# Reshaping a minibinder for an anti-sigma factor antagonist

Our target was the anti-sigma factor antagonist from a Hydrogenedentes bacterium.

Target sequence: MSDKPLVSFDVRGAITVGQIEAGSVLDAMNVSQFGAQVGDYVKRNPGLRLLLDFGRVEYLSSAVLTELLRINQACKADGGDLKLCSLNKDIAKVFEITNLDKLFTIYSAPADEAVIKYARSLTIEAEETAWSHVQKDV

Starting binder sequence: SSEELRRRLRRLAREIRRYGRRIERNGLTDEDIERFARELEEAERVVREITGVPDPEAFPSALLAQ

The two are predicted to dock like this:
Amino acid sequence: MSDKPLVSFDVRGAITVGQIEAGSVLDAMNVSQFGAQVGDYVKRNPGLRLLLDFGRVEYLSSAVLTELLRINQACKADGGDLKLCSLNKDIAKVFEITNLDKLFTIYSAPADEAVIKYARSLTIEAEETAWSHVQKDV
Amino acid sequence: SSEELRRRLRRLAREIRRYGRRIERNGLTDEDIERFARELEEAERVVREITGVPDPEAFPSALLAQ
Repeated sequence: MSDKPLVSFDVRGAITVGQIEAGSVLDAMNVSQFGAQVGDYVKRNPGLRLLLDFGRVEYLSSAVLTELLRINQACKADGGDLKLCSLNKDIAKVFEITNLDKLFTIYSAPADEAVIKYARSLTIEAEETAWSHVQKDV
Repeated sequence: SSEELRRRLRRLAREIRRYGRRIERNGLTDEDIERFARELEEAERVVREITGVPDPEAFPSALLAQ
């Protein structure tokens, strides 16, 4: 039996893309392993700016939504962030009706485009931070 | 029932909205996550009862209809 990772990580400058490889279904049967793999990566990389790519995911269970909440907590605890991309229409609707789209930044674009948007958001944030510190020079 | 499902989803949505700005700044507490997990799990369980869909599938599209 082949043991393949449920998520693969690709460092793209300041952004790390987590490609979900769990096949078309991410559910209660594999969510624990998914959460462990992502969680271990977050622990090894403090301040991680993670983009999870759902492009291959057709269905997910409530257990996955809960695990995303835990991953988000872990990223923010280390000064990092978590963003999502490539949700299909049905999954995006679940986020909408639960208001989970208020807790996550979700790009409707594929990962390559979403990475660019994510990187631009970091540049804007860095410029705002630099501006606020200009007044502290002697 | 469909009415029960909609009631559970509305409750979850209200809680997430109530905590929205606090959550954005501070993240969720472990207690918040546990509470949201129970609500999401219950909603999914009710959907499975109504539709007969097996456990490995996510919220079916029928959940999103009126």

Every structure and outcome here came from computation, and none was measured in an experiment.

## Candidate 1

The L12P, A13L, D30Q and L64V variant was predicted to be about the same in binding as the running best, our starting design. The binder gave up its contact from position 12 to the target's T98, and its hydrogen bonds from 13 and 30 to the target's N99 and Q73. V64 kept target K93 but let go of D90. New contacts, including a hydrogen bond from binder R17 to the target's I97 backbone, may have compensated. We stayed with the starting design.

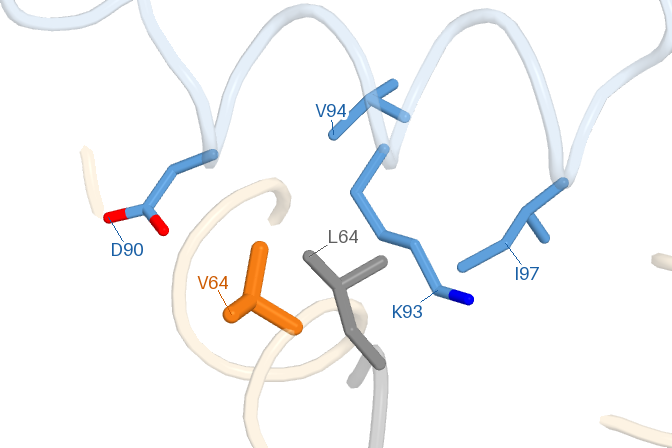
L64V near target D90, K93, V94 and I97, with the old side chain gray, the new one orange and the target's residues blue. Dashes in these pictures mark polar contacts in a single prediction; the text follows the consensus of the predictions, so the two can differ.

## Candidate 2

The modelled interaction of the L12Y, A58D and L63V variant lost strength against the running best. The two leucines had rested against the target's T98 and I97, while A58 had grazed its Y59. A bulkier tyrosine or a shorter valine might have fitted that patch poorly, but the variant could not be placed reliably enough to tell.

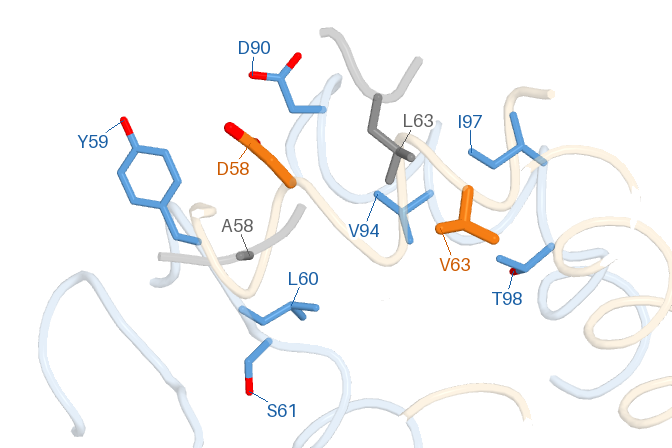
L63V and A58D, laid onto the earlier design's pose, near target Y59, V94, I97 and T98.

## Candidate 3

With L28H, I33L and L40E, the binder was predicted to bind far less strongly than the running best. Binder L28 and I33 had shared the target's L69, and L40 had met its L65. No trustworthy arrangement emerged afterward. Burying a charged glutamate against leucine is generally costly, although any of the three replacements could have contributed.

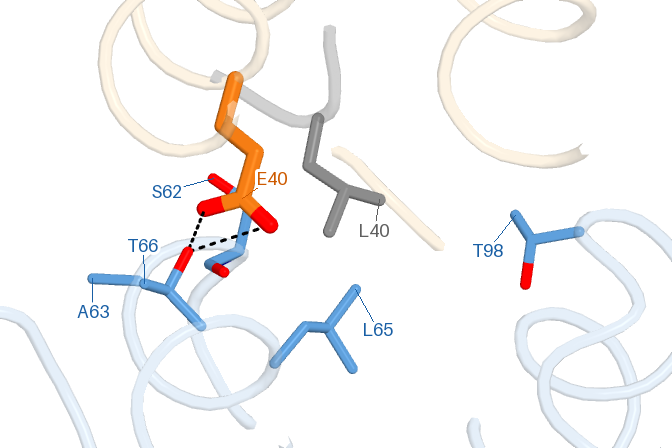
L40E among target S62, L65, T66 and T98.

## Candidate 4

The S1G, I23M and P56A variant was a far stronger predicted binder than the running best, and all three replacements were carried forward. Where I23 had reached only the target's L103, the longer, flexible methionine reached both L69 and L103. Position 1 made no lasting contact either way, and position 56 traded a faint touch on target D27 for one on Y59.

The whole binder also shifted, bringing its R17 against target I97 and its G20 backbone into a hydrogen bond with target N99. Bridging two leucines is an attractive explanation, but we could not separate it from removing the proline.

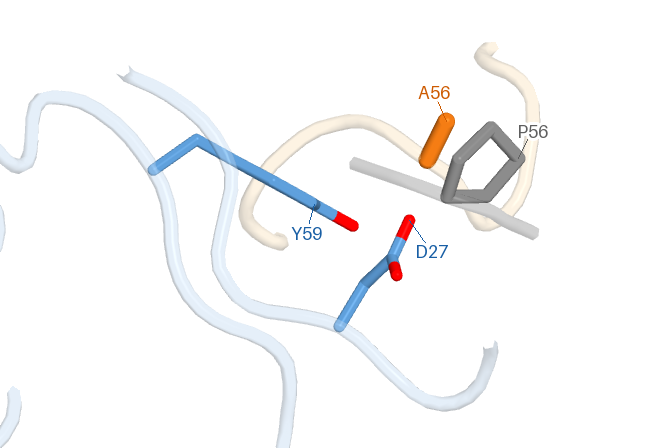
P56A beside target D27 and Y59.

## Candidate 5

The computed interaction of the R17E, R21L and F36Y variant lost a great deal of strength against the running best. The arginines had lain against target I97 and N99, and F36 had nestled among target L69, T98 and L100. The new contacts were uncertain. Reversing a charge and pushing a hydroxyl into a mostly nonpolar site were both plausible costs.

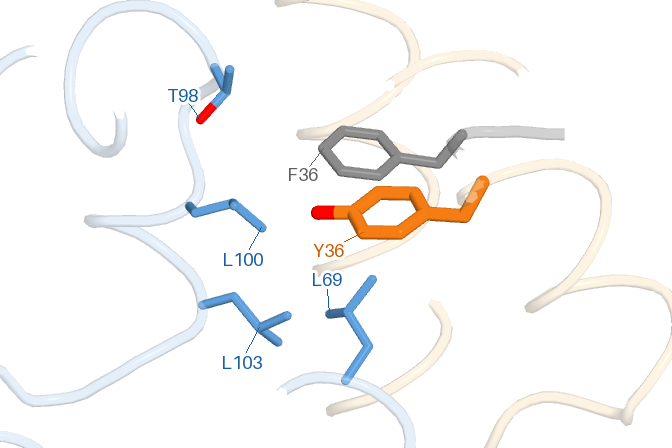
F36Y with target L69, T98, L100 and L103.

## Candidate 6

For D30Q with E57A, predicted binding was far weaker than for the running best. D30 had hydrogen-bonded to target Q73, and E57 had leaned on target Y59 and made a backbone hydrogen bond to it. Both new residues only brushed those partners. Remember that D30Q was also in the first candidate, which held level, so E57A or the changed surroundings may have mattered here.

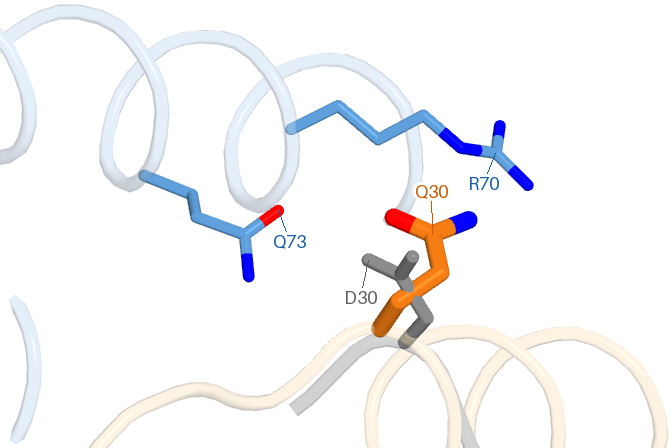
D30Q beside target R70 and Q73.

## Candidate 7

The A56V and L64Y variant was modelled as a weaker binder than the running best. Both positions had made only glancing contacts. Now V56 sat against target S61, while Y64 met target K93 and I97 and hydrogen-bonded to the lysine. The contacts did not explain the decline, a useful warning against equating more contact with a better design.

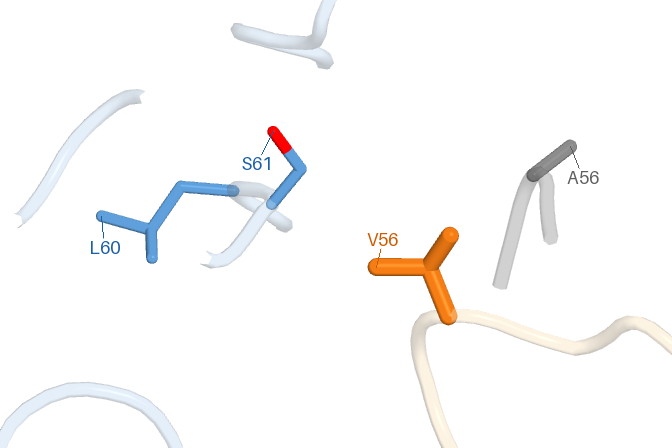
A56V near target L60 and S61, with the old binder laid onto the new pose.

## Candidate 8

The predicted interaction of the E24D, F36E, P54D and L64V variant fell far below that of the running best. E24 had hydrogen-bonded to target N99 and stretched along K102 and L103, whereas binder positions 54 and 64 had made little or no contact. Without a dependable structure, my main suspect was F36E, which exchanged a ring among the target's leucines for a charge.

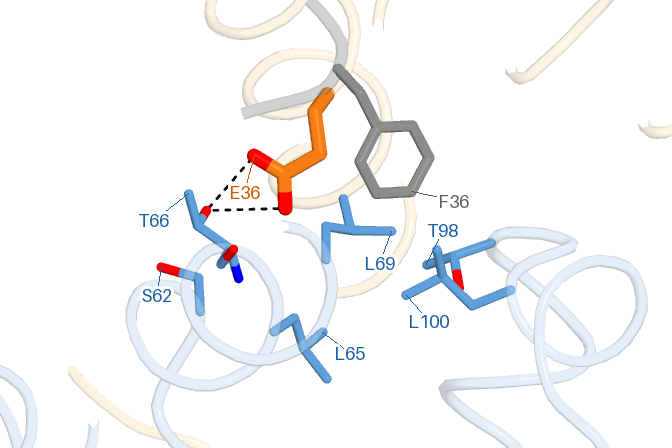
F36E among target L65, L69, T98 and L100.

## Candidate 9

With D55W, A56R and A58I, the binder was expected to bind far less strongly than the running best. W55 met target S61 and S62, and R56 met target Y59, but I58 found no regular partner. Meanwhile, the hydrogen bonds from the binder's position 55 backbone to target Y59, and from binder E44 to the target's S62 backbone, disappeared. Perhaps the added bulk disturbed the fit along this target loop.

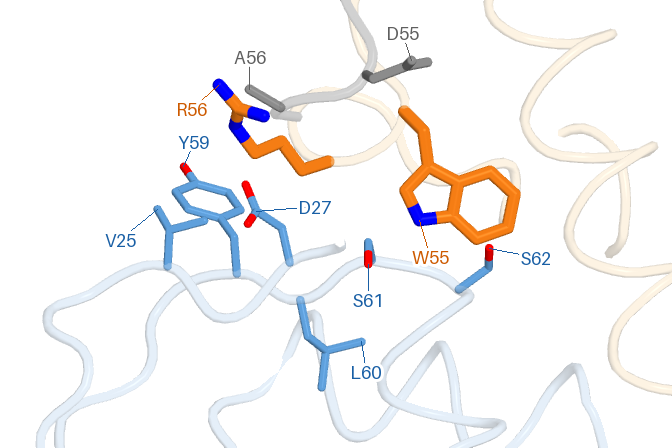
D55W and A56R near target Y59, S61 and S62, with the old binder laid onto the new pose.

## Candidate 10

The E34D, L40A and E44Q variant was a stronger predicted binder than the running best, and it took over that role. E34 had only skimmed target R70, yet the shorter aspartate formed a salt bridge with it. Q44 preserved both hydrogen bonds to target S62, as a neutral amide can.

A40 withdrew from target L65, which binder F36 picked up, and binder R17 gained hydrogen bonds to the target's E96 and I97 backbones. The salt bridge and this repacking may both have helped.

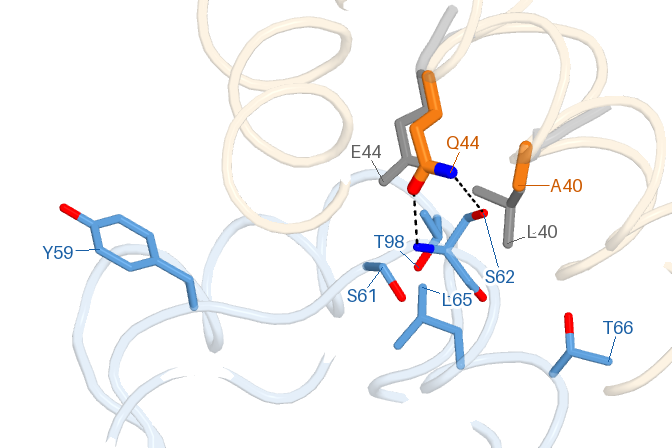
E44Q and L40A near target S61, S62, L65 and T66.

## Candidate 11

The modelled interaction of the F59E and L63Y variant lost much strength against the running best. Binder F59 had covered target S61, S62, L65 and V94, and L63 had touched target I97. Neither replacement held a contact, and the binder moved, losing hydrogen bonds from its R17 and G20. That suggested the binder's third helix had been serving as a hydrophobic anchor.

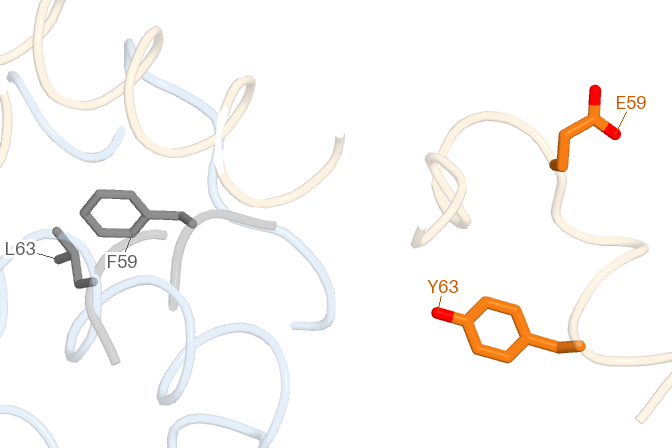
F59E and L63Y, with the old binder laid onto the new pose and no target residue drawn.

## Candidate 12

For R21K, E24Y, F36P and L64I, computed binding was far weaker than for the running best. All four original residues had touched the target, with F36 now spanning its L65, L69, T98 and L100. The variant's placement was unresolved. Proline removed that ring and, lacking a backbone NH, probably strained the binder's second helix too.

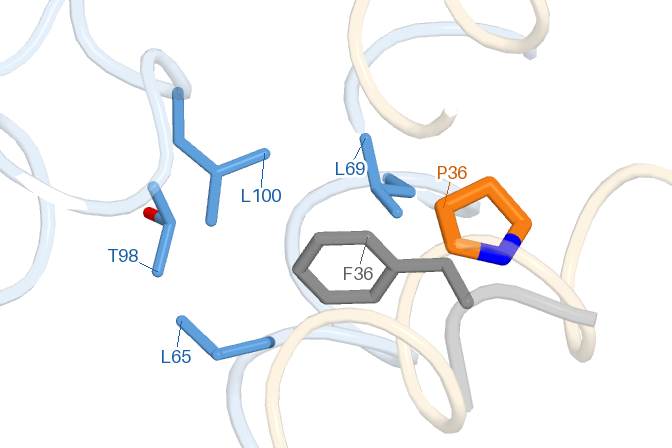
F36P with target L65, L69, T98 and L100.

## Candidate 13

The E24L, D55S and A56P variant was predicted to be a weaker binder than the running best. Leucine still lay along target K102 and L103, but could not supply glutamate's hydrogen bond to N99. S55 lost the faint contacts of D55, and P56 lost alanine's hold on target Y59 and L60. Notice that this restored the starting proline, hinting that its earlier removal had been useful.

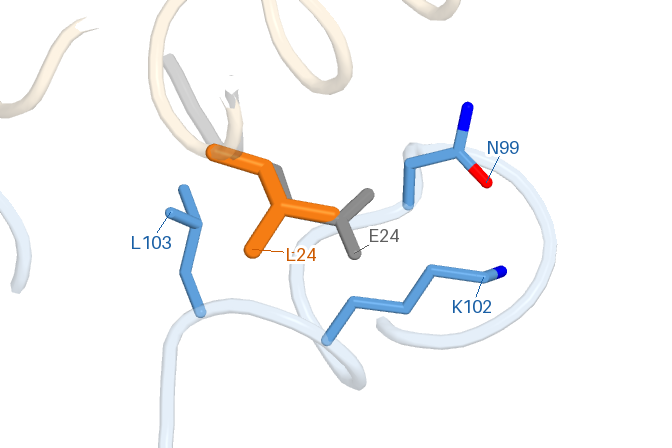
E24L beside target N99, K102 and L103.

## Candidate 14

The predicted interaction of the D30L, A37L and D55N variant weakened greatly against the running best. D30 had hydrogen-bonded to target Q73, A37 had sat against target T66, and D55 had been peripheral. We had no reliable new structure, but a leucine side chain could not make that hydrogen bond, and the other leucine may have crowded the threonine.

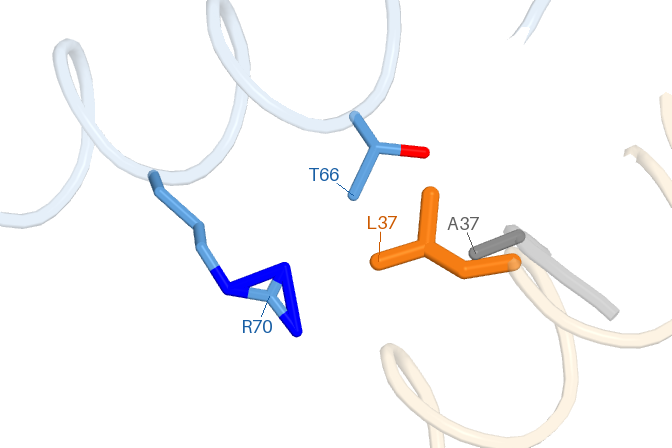
A37L, laid onto the earlier design's pose, near target T66 and R70.

## Candidate 15

With E24D, L28K and F36A, the binder was modelled to bind far less strongly than the running best. Binder L28, in a loop, had rested on target L69, N72 and Q73. The variant put a charge there, shortened the residue reaching target N99, and left a likely cavity at 36. Its contacts could not be established, but once again a set that removed F36 fared badly.

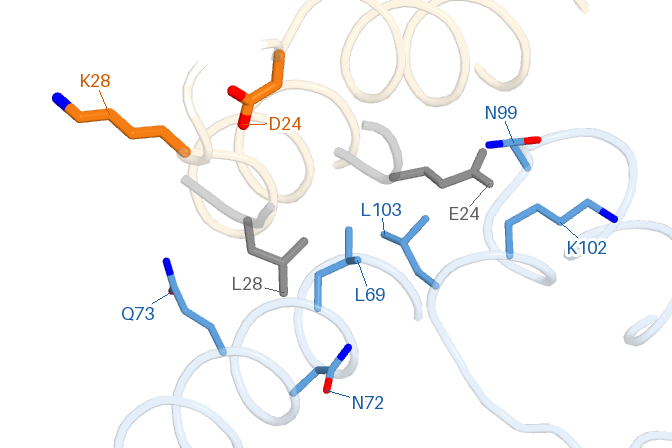
L28K and E24D, laid onto the earlier design's pose, near target L69, Q73, N99 and K102.

## Candidate 16

The G20A, E41D, P60T and L64A variant was computed to be a stronger binder than the running best, so all four replacements stayed. P60 had hardly engaged the target, but threonine met its Y59 and D90 and hydrogen-bonded to its L60 backbone. D41 turned a faint contact with target S62 into a hydrogen bond.

A20 rested against target N99 in place of glycine's backbone hydrogen bond, and A64 still reached target D90 and K93. The new polar contacts plausibly outweighed the losses, which included binder E24's hydrogen bond to target N99.

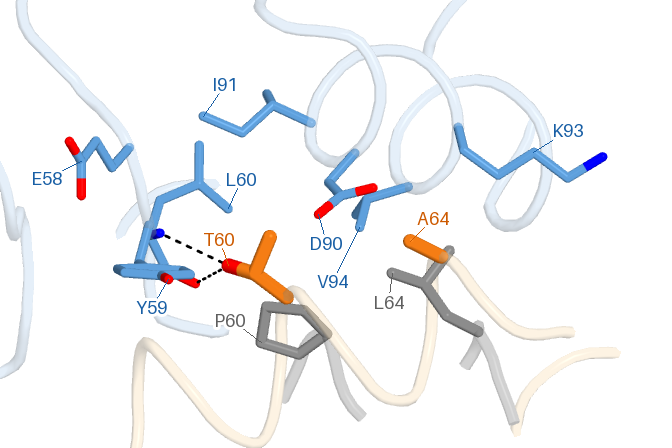
P60T and L64A near target Y59, L60, D90 and K93.

## Candidate 17

The predicted interaction of the A13I and V47A variant gained strength over the running best, and both replacements were kept. Alanine at 13 had scarcely reached target I97, whereas isoleucine settled against it, one nonpolar side chain on another. Binder R17 also gained hydrogen bonds to target N99 and the E96 backbone. Position 47 stayed off the interface, making A13I the likelier cause, though an indirect effect of V47A remained possible.

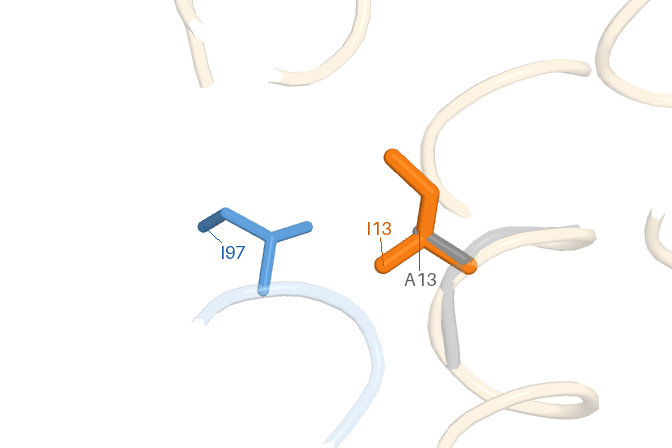
A13I beside target I97.

## Candidate 18

For A37H, A56G, E57A and A64F, expected binding was weaker than for the running best. H37 added a hydrogen bond to target T66, and A57 stayed against target Y59. However, G56 surrendered most of alanine's contact with target Y59, L60 and S61, and F64 lost target K93. Hydrogen bonds from binder D41 and Q44 to the target's S62 side chain also went, so loosening around that loop may have outweighed the gain.

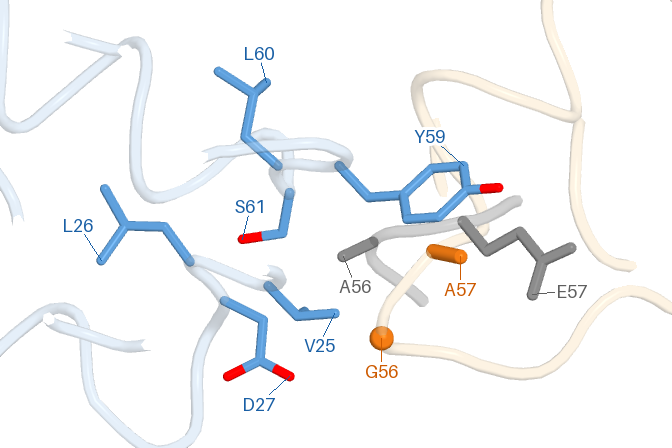
A56G and E57A near target D27, Y59, L60 and S61.

## Candidate 19

The D41T, Q44E, E57N and Q66S variant was a weaker predicted binder than the running best. E44 and N57 kept their predecessors' contacts. T41, though, lost the hydrogen bond to target S62, the shorter S66 only grazed target I97, and binder A56 slipped off target Y59 and L60. These small losses may have added up.

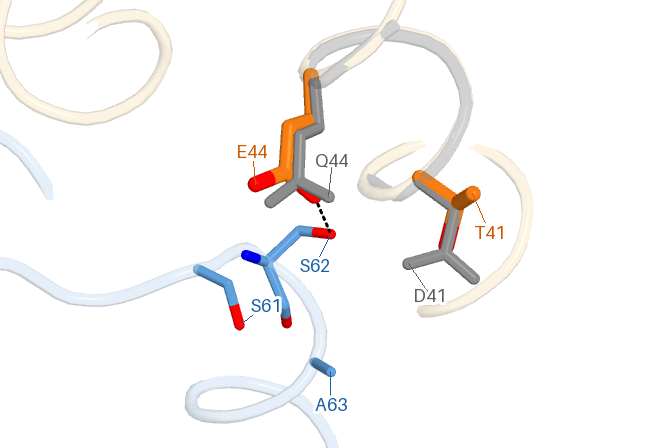
Q44E and D41T beside target S61, S62 and A63.

## The overall best design

Candidate 17 finished as the best, with far stronger predicted binding than the start and a confidently modelled interface. It carried S1G, A13I, G20A, I23M, E34D, L40A, E41D, E44Q, V47A, P56A, P60T and L64A.

Final binder sequence: GSEELRRRLRRLIREIRRYARRMERNGLTDEDIDRFAREADEAQRVAREITGVPDAEAFTSALAAQ

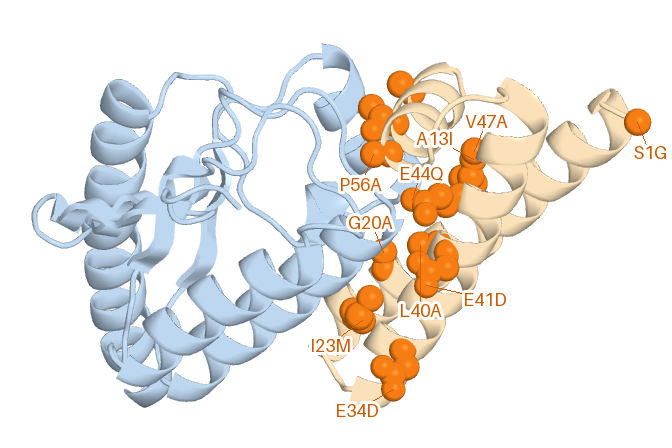
The whole final complex, with the target pale blue, the binder pale orange and side chains that differ from the start as orange spheres.

## What this target wanted

So what should we take away? Replacements always came in groups, which makes each single-position lesson an inference.

First, the predictions favored nonpolar cover for the target's L65, L69, L100 and L103, supplied by binder M23, I33, F36 and F59. Binder I13, I16 and L63 extended that cover to target I97, T98 and V94.

Second, they favored polar side chains of suitable reach around it. On the binder, D30 paired with target Q73, D34 with target R70, and D41 and Q44 with target S62. Binder R17 and T60 hydrogen-bonded to exposed target backbone. Alanine suited the close approaches at binder positions 20, 37, 56 and 64.

Finally, the predictions disfavored sets that replaced either phenylalanine, put charge into hydrophobic contacts, or exchanged binder A56 for something bulkier, for proline or for glycine. An extra contact was worth little if the surrounding fit was lost in making it.